Antibody Recognition of a 4Fe-4S Ferredoxin-Type Protein

The target was a 4Fe-4S ferredoxin-type domain-containing protein, possibly represented by a single domain, with this sequence: MPEETELTYPRVEVDFDLCKGCGLCIVTCPVKCLEISPELNKKSYHPARYKGTGCTGCGLCFYTCPEPGAITVFPKDYKPEE

Its binding site combined helical, strand and loop residues. The binder was an antibody Fv, whose variable domains began as follows: VH: QVQLQESGPGLVKPSETLSLTCTVSGGFDPKSPYAWGWIRQPPGKGLEWIGSIFSVGITNYNPSLKSRVTISVDTSKNQFSLKMNSMTAADTAVYYCARIEFGLFSSGPLYVSLEVDYWGQGTLVTVSS VL: QSALTQPPSVSGAPGQRVAISCTGSSANSKYKSAFHWYQQLPRTAPKLLIYGNSKRPSGVPDRFSGSQSGTSASLVITGLQPEDEADYFCQSFESKNSYLVFGTGTKVTVL

Structure prediction before any mutation:
């Protein structure tokens, strides 16, 4: 079983291989909690990534992302593994 | 309390452009999760979403109307507007401006929510020669 | 194919229970679309009645309730009153195309 990591909510996650690095989520985020990853994914893009703090759970990054399933926003009331 | 008021012409000739403005009182917050939208209702018929804009400039349009619709916002005037080109008789409807709340929540599953929490009173636009 | 399906009309006597169904399918990645309901009294703008599947805004009586299961939603009115005679529209979000999708509407008649 994978080791559980203590996470804070709200947060945003970006799928490393689905993201094509268009940067729309980064520009759109009101609190600037997303950045370009220095690493290349399997398709040779630099995907966006969560800085690890600051997300408010607003969901605008999800709304604007053109790649289905690339962005997941977990709201404040999210309860993992109930 | 938020109030929305449509303004613009009630009569438009065929092939001309409709131009409507919505004035927002009591809450045009640029950091809020609200979109500002236009919805229409032909007489005796259902509701059709035309399009919406977030204060940060993200727009979405109904694909059946997208080629002839532009929505814009002027935060300095607390207004947003609709322009619709090439009007025909089929476009005769009551036009509502709307505040649309976007949100994500969890209730077991994760949910996306887009609801209209405030409507303007509506303005009838008739397309006739 | 973009409208949610509702029965065109339902009716009931004062005090009775009526239910309105709302059905449609949507592509779902990691989120379900929440359903919302609007009441439109004659010659007035629609008014938000139920949001987030089952939540009532302030001022909406508790005889109005909503629920969601799969790709369907239901609005229930208990203790039907003459002032409940109106058109009712459901609405959801189309995640594939980011649309606000309205139902076809249901006229509630109080007998």
């Amino acid at each position: 079983m994978p080791e559980e990591t203590e996470l804070t909510y709200p947060r945003v996650e970006v799928d490393f291989d689905l993201c094509k690095g268009c940067g729309l989520c980064i520009v759109t985020c009101p609190v600037k909690c997303l950045e370009i990853s220095p690493e290349l994914n399997k398709k040779s893009y630099h995907p966006a990534r969560y800085k690890g703090t600051g997300c408010t759970g607003c969901g605008l990054c999800f709304y604007t992302c053109p790649e289905p399933g690339a962005i997941t926003v977990f709201p404040k009331d999210y309860k993992p593994e109930e | 309390q938020v109030q929305l008021q449509e303004s613009g012409p009630g009569l438009v000739k065929p092939s001309e452009t409709l131009s409507l403005t919505c004035t927002v009182s009591g809450g045009f917050d640029p950091k809020s999760p609200y979109a500002w939208g236009w919805i229409r209702q032909p007489p005796g018929k259902g509701l059709e979403w035309i399009g919406s804009i977030f204060s940060v400039g993200i727009t979405n349009y109904n694909p059946s109307l997208k080629s002839r619709v532009t929505i814009s916002v002027d935060t300095s005037k607390n207004q947003f507007s609709l322009k619709m080109n090439s009007m025909t008789a089929a476009d005769t409807a009551v036009y509502y401006c709307a505040r649309i709340e976007f949100g994500l929540f969890s209730s077991g599953p994760l949910y996306v929510s887009l609801e209209v929490d405030y409507w303007g009173q509506g303005t009838l636009v008739t397309v006739s020669s | 194919q973009s409208a949610l399906t509702q029965p065109p009309s339902v009716s009931g006597a004062p005090g009775q229970r009526v239910a309105i169904s709302c059905t449609g399918s949507s592509a779902n990645s990691k989120y379900k679309s929440a359903f919302h309901w609007y009441q439109q009294l004659p010659r007035t703008a629609p008014k938000l009645l139920i949001y987030g599947n089952s939540k009532r805004p302030s001022g909406v009586p508790d005889r109005f309730s909503g629920s969601q299961s799969g790709t369907s939603a239901s609005l229930v009115i208990t203790g039907l009153q003459p002032e409940d005679e109106a058109d009712y529209f459901c609405q959801s979000f189309e995640s594939k195309n980011s649309y606000l999708v309205f139902g076809t509407g249901t006229k509630v008649t109080v007998l």

All structures and effects on binding described here were predicted by computer rather than measured. Numbering is sequential along each chain, and numbered residues belong to the target unless marked heavy-chain or light-chain.

In the starting model, heavy-chain Phe54, Ile58, Asn60 and Phe102 gathered around the target's helical Tyr63, along with light-chain Phe93 and Ser98. The long CDR-H3 loop extended to the target segment from Val73 to Tyr78, while light-chain Tyr31 lay against Phe62 and hydrogen-bonded to the Val73 backbone.

The first design, heavy-chain p.Phe54Tyr in CDR-H2, ranked far worse than the start. The ring still met Leu60 and Tyr63, but Tyr63 lost its contact with heavy-chain Ile58 and its hydrogen bond with heavy-chain Asn60. Accommodating the added hydroxyl may have disturbed these neighbours.

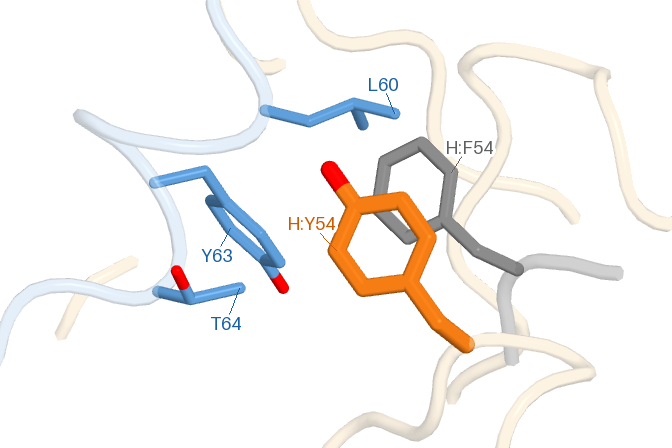
Heavy-chain p.Phe54Tyr is shown with the old side chain in gray, the new one in orange, and target Leu60, Tyr63 and Thr64 in blue. Each close-up shows one of several predicted models, with close polar atoms joined by dashes; the text follows the consensus of the predictions, so the two can differ.

Combining heavy-chain p.Phe102Ile and p.Leu104Phe in CDR-H3 left the ranking about the same, and the pair was not kept. Isoleucine preserved the contacts with Gly59, Leu60 and Tyr63, while the new phenylalanine added Phe62 to leucine's partners, Gly59 and Val73. Tyr63 exchanged its contacts with heavy-chain Ile58 and Asn60 for heavy-chain Ser52, so gains and losses may have cancelled.

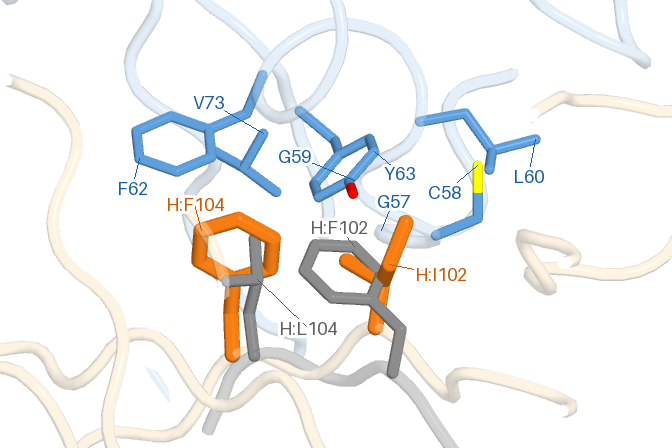
Heavy-chain p.Phe102Ile and p.Leu104Phe appear with target Gly59, Leu60, Phe62, Tyr63 and Val73.

Heavy-chain p.Leu110Trp in CDR-H3 was predicted to diminish binding greatly. Leucine had rested against Phe74, Pro75 and Tyr78, whereas the tryptophan design could not be placed reliably on the target. The indole was perhaps too large for this patch.

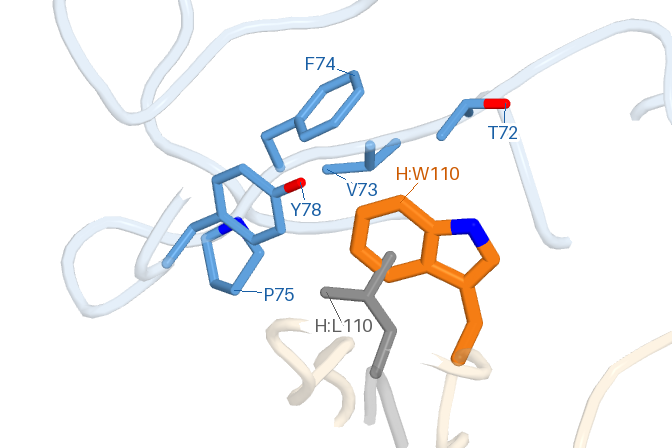
Heavy-chain p.Leu110Trp is drawn beside target Phe74, Pro75 and Tyr78.

With heavy-chain p.Phe54Leu, the design ranked about level with the start, which remained the best design so far. Leucine kept the Tyr63 contact but lost Leu60, and heavy-chain Ile58 moved from Tyr63 to Leu24. An aromatic ring therefore seemed dispensable here.

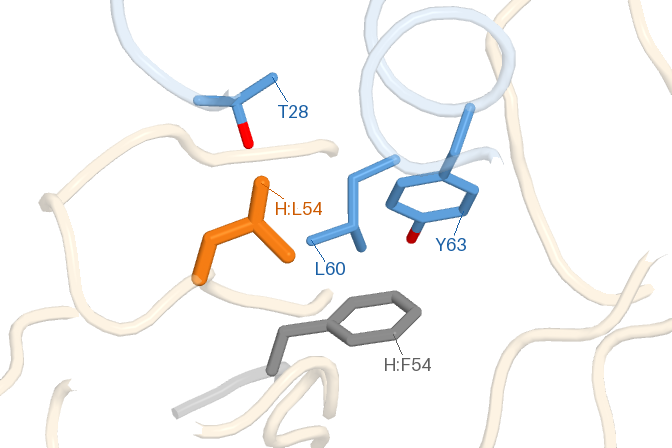
Heavy-chain p.Phe54Leu is shown with target Thr28, Leu60 and Tyr63.

The CDR-H2 swap heavy-chain p.Ile58Gln was expected to hurt. Glutamine lay against Thr64 instead of Tyr63, and heavy-chain Asn60 lost its hydrogen bond to Tyr63. A polar amide was probably a poor substitute for hydrocarbon beside this helix.

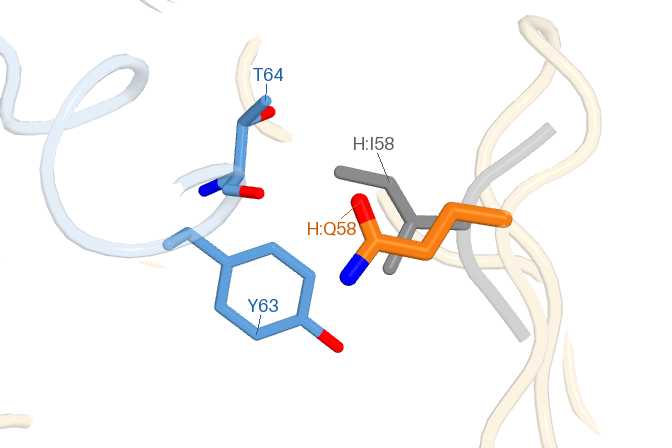
Heavy-chain p.Ile58Gln appears near target Tyr63 and Thr64, with the old binder laid onto the new pose.

Heavy-chain p.Phe105Tyr in CDR-H3 ranked worse. Both rings only grazed Pro75 and Asp77, and the contacts did not explain the decline.

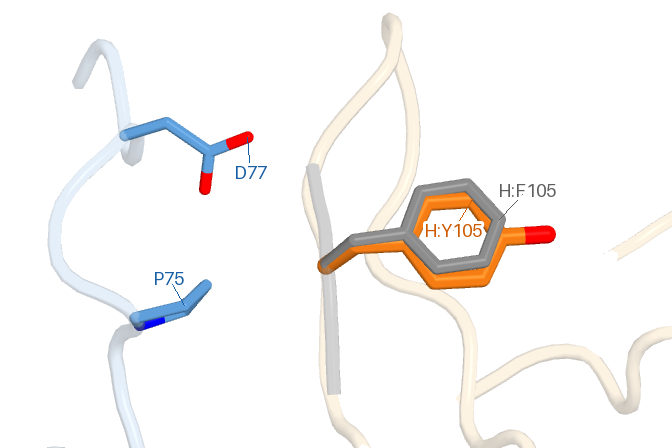
Heavy-chain p.Phe105Tyr is drawn with target Pro75 and Asp77.

At the adjacent position, heavy-chain p.Ser106Arg ranked far worse. Serine had fitted against Asp77 and Tyr78, with a backbone hydrogen bond to Asp77, but the arginine design gave no dependable complex. Although a nearby aspartate could attract arginine, this close approach may have required a small residue.

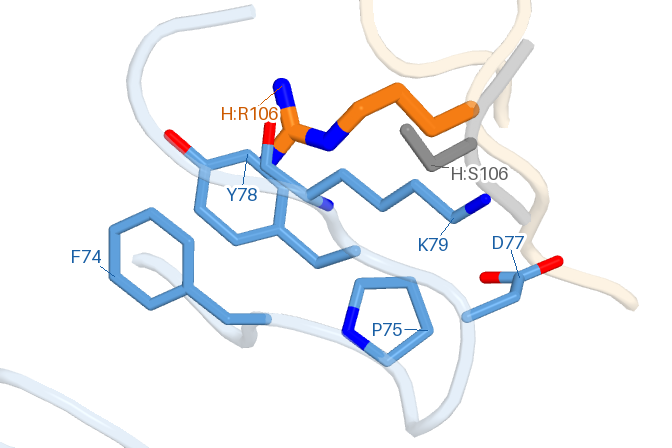
Heavy-chain p.Ser106Arg is laid onto the earlier design's pose, beside target Pro75, Asp77, Tyr78 and Lys79.

Together, heavy-chain p.Phe54Val and p.Asn60Lys in CDR-H2 were predicted to boost binding, and this became the best design so far. Valine retained the contacts with Leu60 and Tyr63. Where asparagine had hydrogen-bonded to Tyr63, the longer lysine bonded to that residue's backbone and lay along both Tyr63 and Thr64. Heavy-chain Pro33, Val56 and Ile58 gained contacts with Cys58, Thr28 and Leu24, respectively, though the isoleucine left Tyr63. A smaller hydrophobic residue and a longer hydrogen-bond donor may have let the loop settle differently, but neither swap could be credited alone.

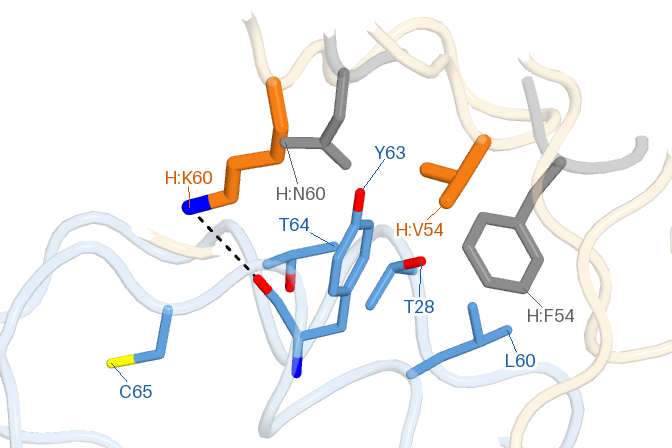
Heavy-chain p.Phe54Val and p.Asn60Lys appear with target Thr28, Leu60, Tyr63, Thr64 and Cys65.

On that new background, heavy-chain p.Ile58Leu with p.Lys60Asn ranked worse. Leucine added Thr28 to isoleucine's partners, Leu24 and Thr64, while asparagine lacked lysine's backbone hydrogen bond and Thr64 contact. Losing lysine was a plausible cause, although the paired swaps left this unresolved.

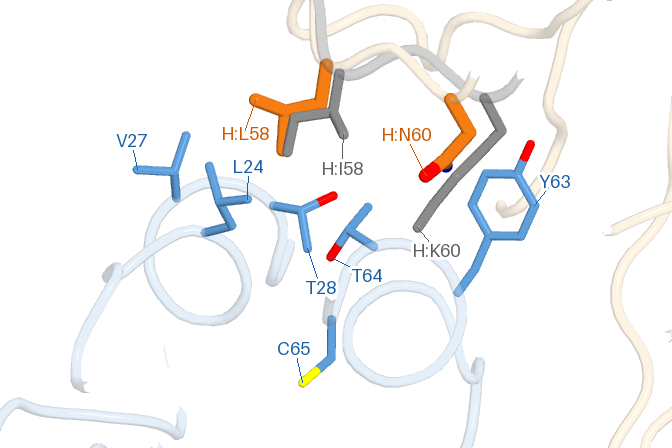
Heavy-chain p.Ile58Leu and p.Lys60Asn are shown with target Leu24, Thr28, Tyr63 and Thr64.

Heavy-chain p.Leu104Glu was predicted to diminish binding. Leucine had touched Val73, but glutamate found no stable partner, and heavy-chain Ser106 lost its hold on Asp77. A carboxylate is costly to remove from water, and this nonpolar patch probably offered no compensation.

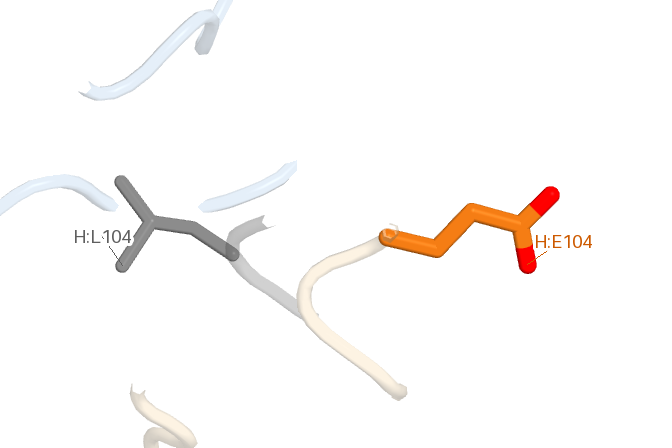
Heavy-chain p.Leu104Glu is shown with the old binder laid onto the new pose and no target residue near enough to draw.

Farther along CDR-H3, heavy-chain p.Leu114Arg was expected to hurt. Leucine had pressed against Tyr63, whereas arginine merely brushed Gly59, Phe62 and Tyr63. The flexible, charged side chain apparently failed to replace that hydrophobic contact.

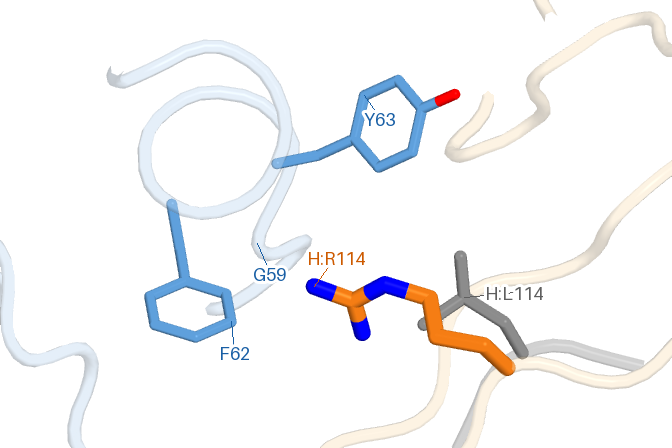
Heavy-chain p.Leu114Arg is drawn beside target Gly59, Phe62 and Tyr63.

Heavy-chain p.Val54Ile made little difference to the ranking, so valine stayed. Isoleucine touched Tyr63 but not Leu60, and heavy-chain Val56 lost Thr28. The position seemed to tolerate several aliphatic shapes.

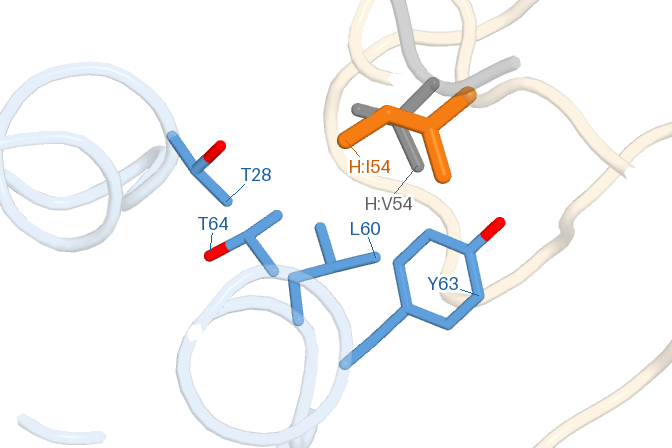
Heavy-chain p.Val54Ile appears with target Thr28, Leu60, Tyr63 and Thr64.

A design carrying heavy-chain p.Ser52Tyr in CDR-H2 ranked worse. Like serine, tyrosine made only glancing contact with Tyr63. That target residue gained hydrogen bonds to the backbone of heavy-chain Gly103 and Ser113 but lost its packing with heavy-chain Val54 and Lys60, suggesting that the extra bulk rearranged its surroundings unfavorably.

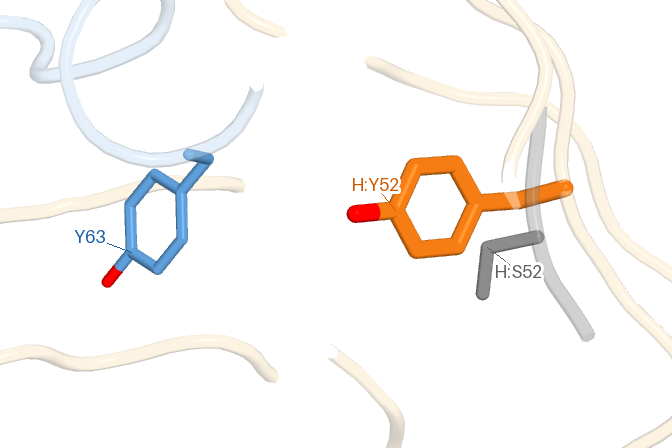
Heavy-chain p.Ser52Tyr is shown beside target Tyr63.

Pairing heavy-chain p.Lys31Asn in CDR-H1 with heavy-chain p.Phe105Ser was predicted to diminish binding. The former position remained at the fringe of Pro30, while the latter still skimmed Pro75 but no longer Asp77. These marginal contacts neither explained the outcome nor singled out either swap.

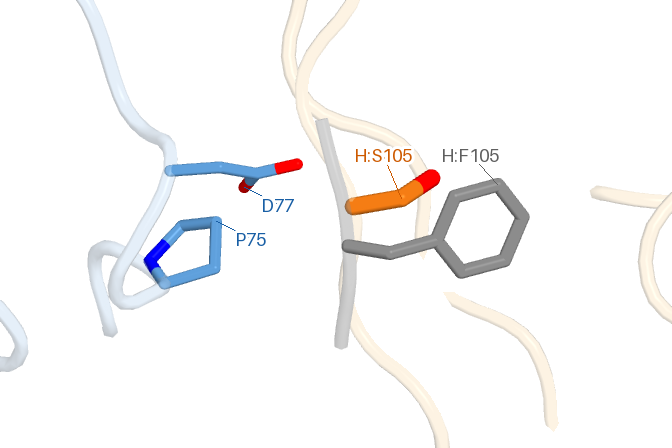
Heavy-chain p.Phe105Ser is drawn with target Pro75 and Asp77.

Heavy-chain p.Leu104Phe, made alone, ranked better and was carried forward. Where leucine had reached only Val73, phenylalanine also met Gly59, Phe62 and Pro75. Its broad ring appeared to bridge the helix and the neighbouring strand. Heavy-chain Ser52 and Val54 also gained contacts with Tyr63 and Thr64, respectively.

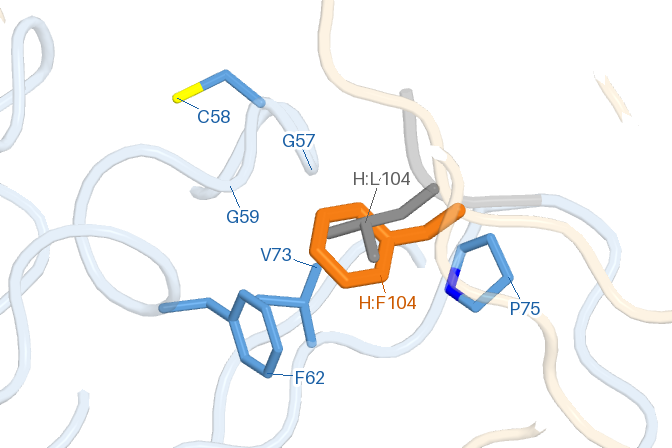
Heavy-chain p.Leu104Phe appears with target Gly59, Phe62, Val73 and Pro75.

Adding heavy-chain p.Phe102Ile was expected to help, and the swap joined the best design so far. Both side chains contacted Gly59, Leu60 and Tyr63, so the contacts did not explain the gain, though isoleucine may have fitted more comfortably. These two CDR-H3 swaps had been neutral together in the starting antibody, which suggested that their benefit depended on the altered CDR-H2.

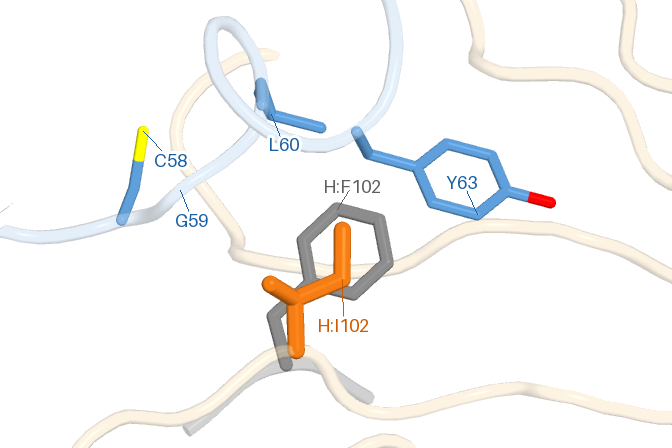
Heavy-chain p.Phe102Ile is shown with target Cys58, Gly59, Leu60 and Tyr63.

Light-chain p.Leu100Ser in CDR-L3 ranked about the same and was not retained. Neither residue made a lasting contact with the target, consistent with the lack of effect. The hydrogen bond from heavy-chain Lys60, by then directed at the Cys65 backbone, shifted to the Tyr63 backbone.

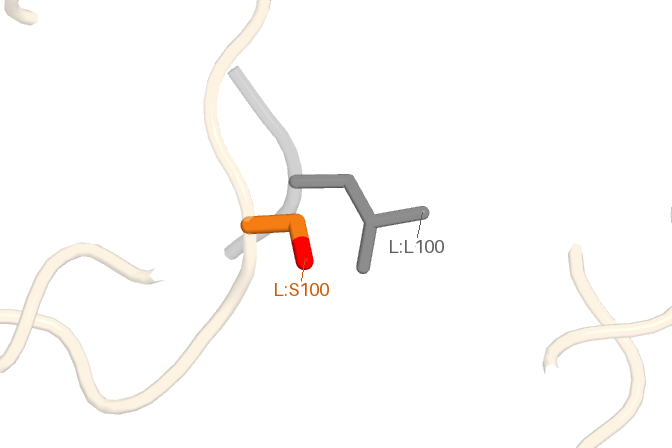
Light-chain p.Leu100Ser is shown with no target residue close enough to draw.

The best design overall carried heavy-chain p.Phe54Val, p.Asn60Lys, p.Phe102Ile and p.Leu104Phe. It ranked far better than the start, had a confidently predicted interface, and read as follows: VH: QVQLQESGPGLVKPSETLSLTCTVSGGFDPKSPYAWGWIRQPPGKGLEWIGSIVSVGITKYNPSLKSRVTISVDTSKNQFSLKMNSMTAADTAVYYCARIEIGFFSSGPLYVSLEVDYWGQGTLVTVSS VL: QSALTQPPSVSGAPGQRVAISCTGSSANSKYKSAFHWYQQLPRTAPKLLIYGNSKRPSGVPDRFSGSQSGTSASLVITGLQPEDEADYFCQSFESKNSYLVFGTGTKVTVL

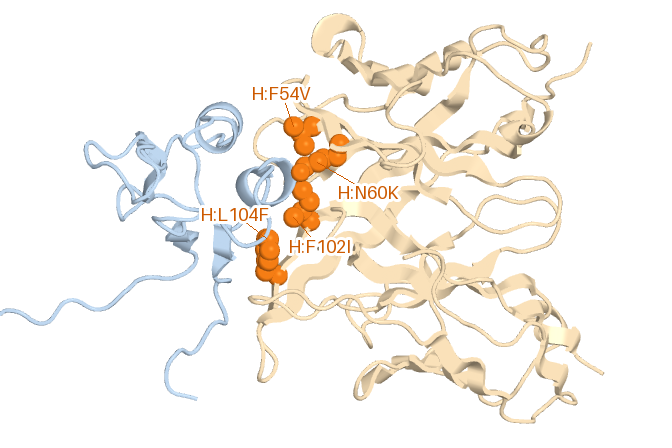
The final complex is shown with the target in pale blue, the binder in pale orange, and side chains that differ from the start as orange spheres.

The predictions favored a binder that surrounded Tyr63 and its helix with compact, largely nonpolar side chains. Heavy-chain Val54, Ile102 and Leu114 supplied that packing, and heavy-chain Ile58 covered Leu24 and Thr64. Hydrogen bonds came from the small heavy-chain Ser52, to Tyr63, and the long heavy-chain Lys60, to the nearby backbone, although lysine's benefit was seen only in paired swaps. Toward the strand, the preferred arrangement had an aromatic heavy-chain Phe104 spanning Phe62, Val73 and Pro75, a small heavy-chain Ser106 against Asp77, and a medium-sized hydrophobic heavy-chain Leu110 against Phe74, Pro75 and Tyr78. Heavy-chain Val112 and light-chain Tyr31 and Phe93 covered Phe62 but were never varied.

The predictions disfavored charge in place of hydrophobic packing at heavy-chain positions 104 and 114, a polar amide at heavy-chain position 58, tyrosine at heavy-chain positions 54 and 105, and much bulkier residues at heavy-chain positions 52, 106 and 110.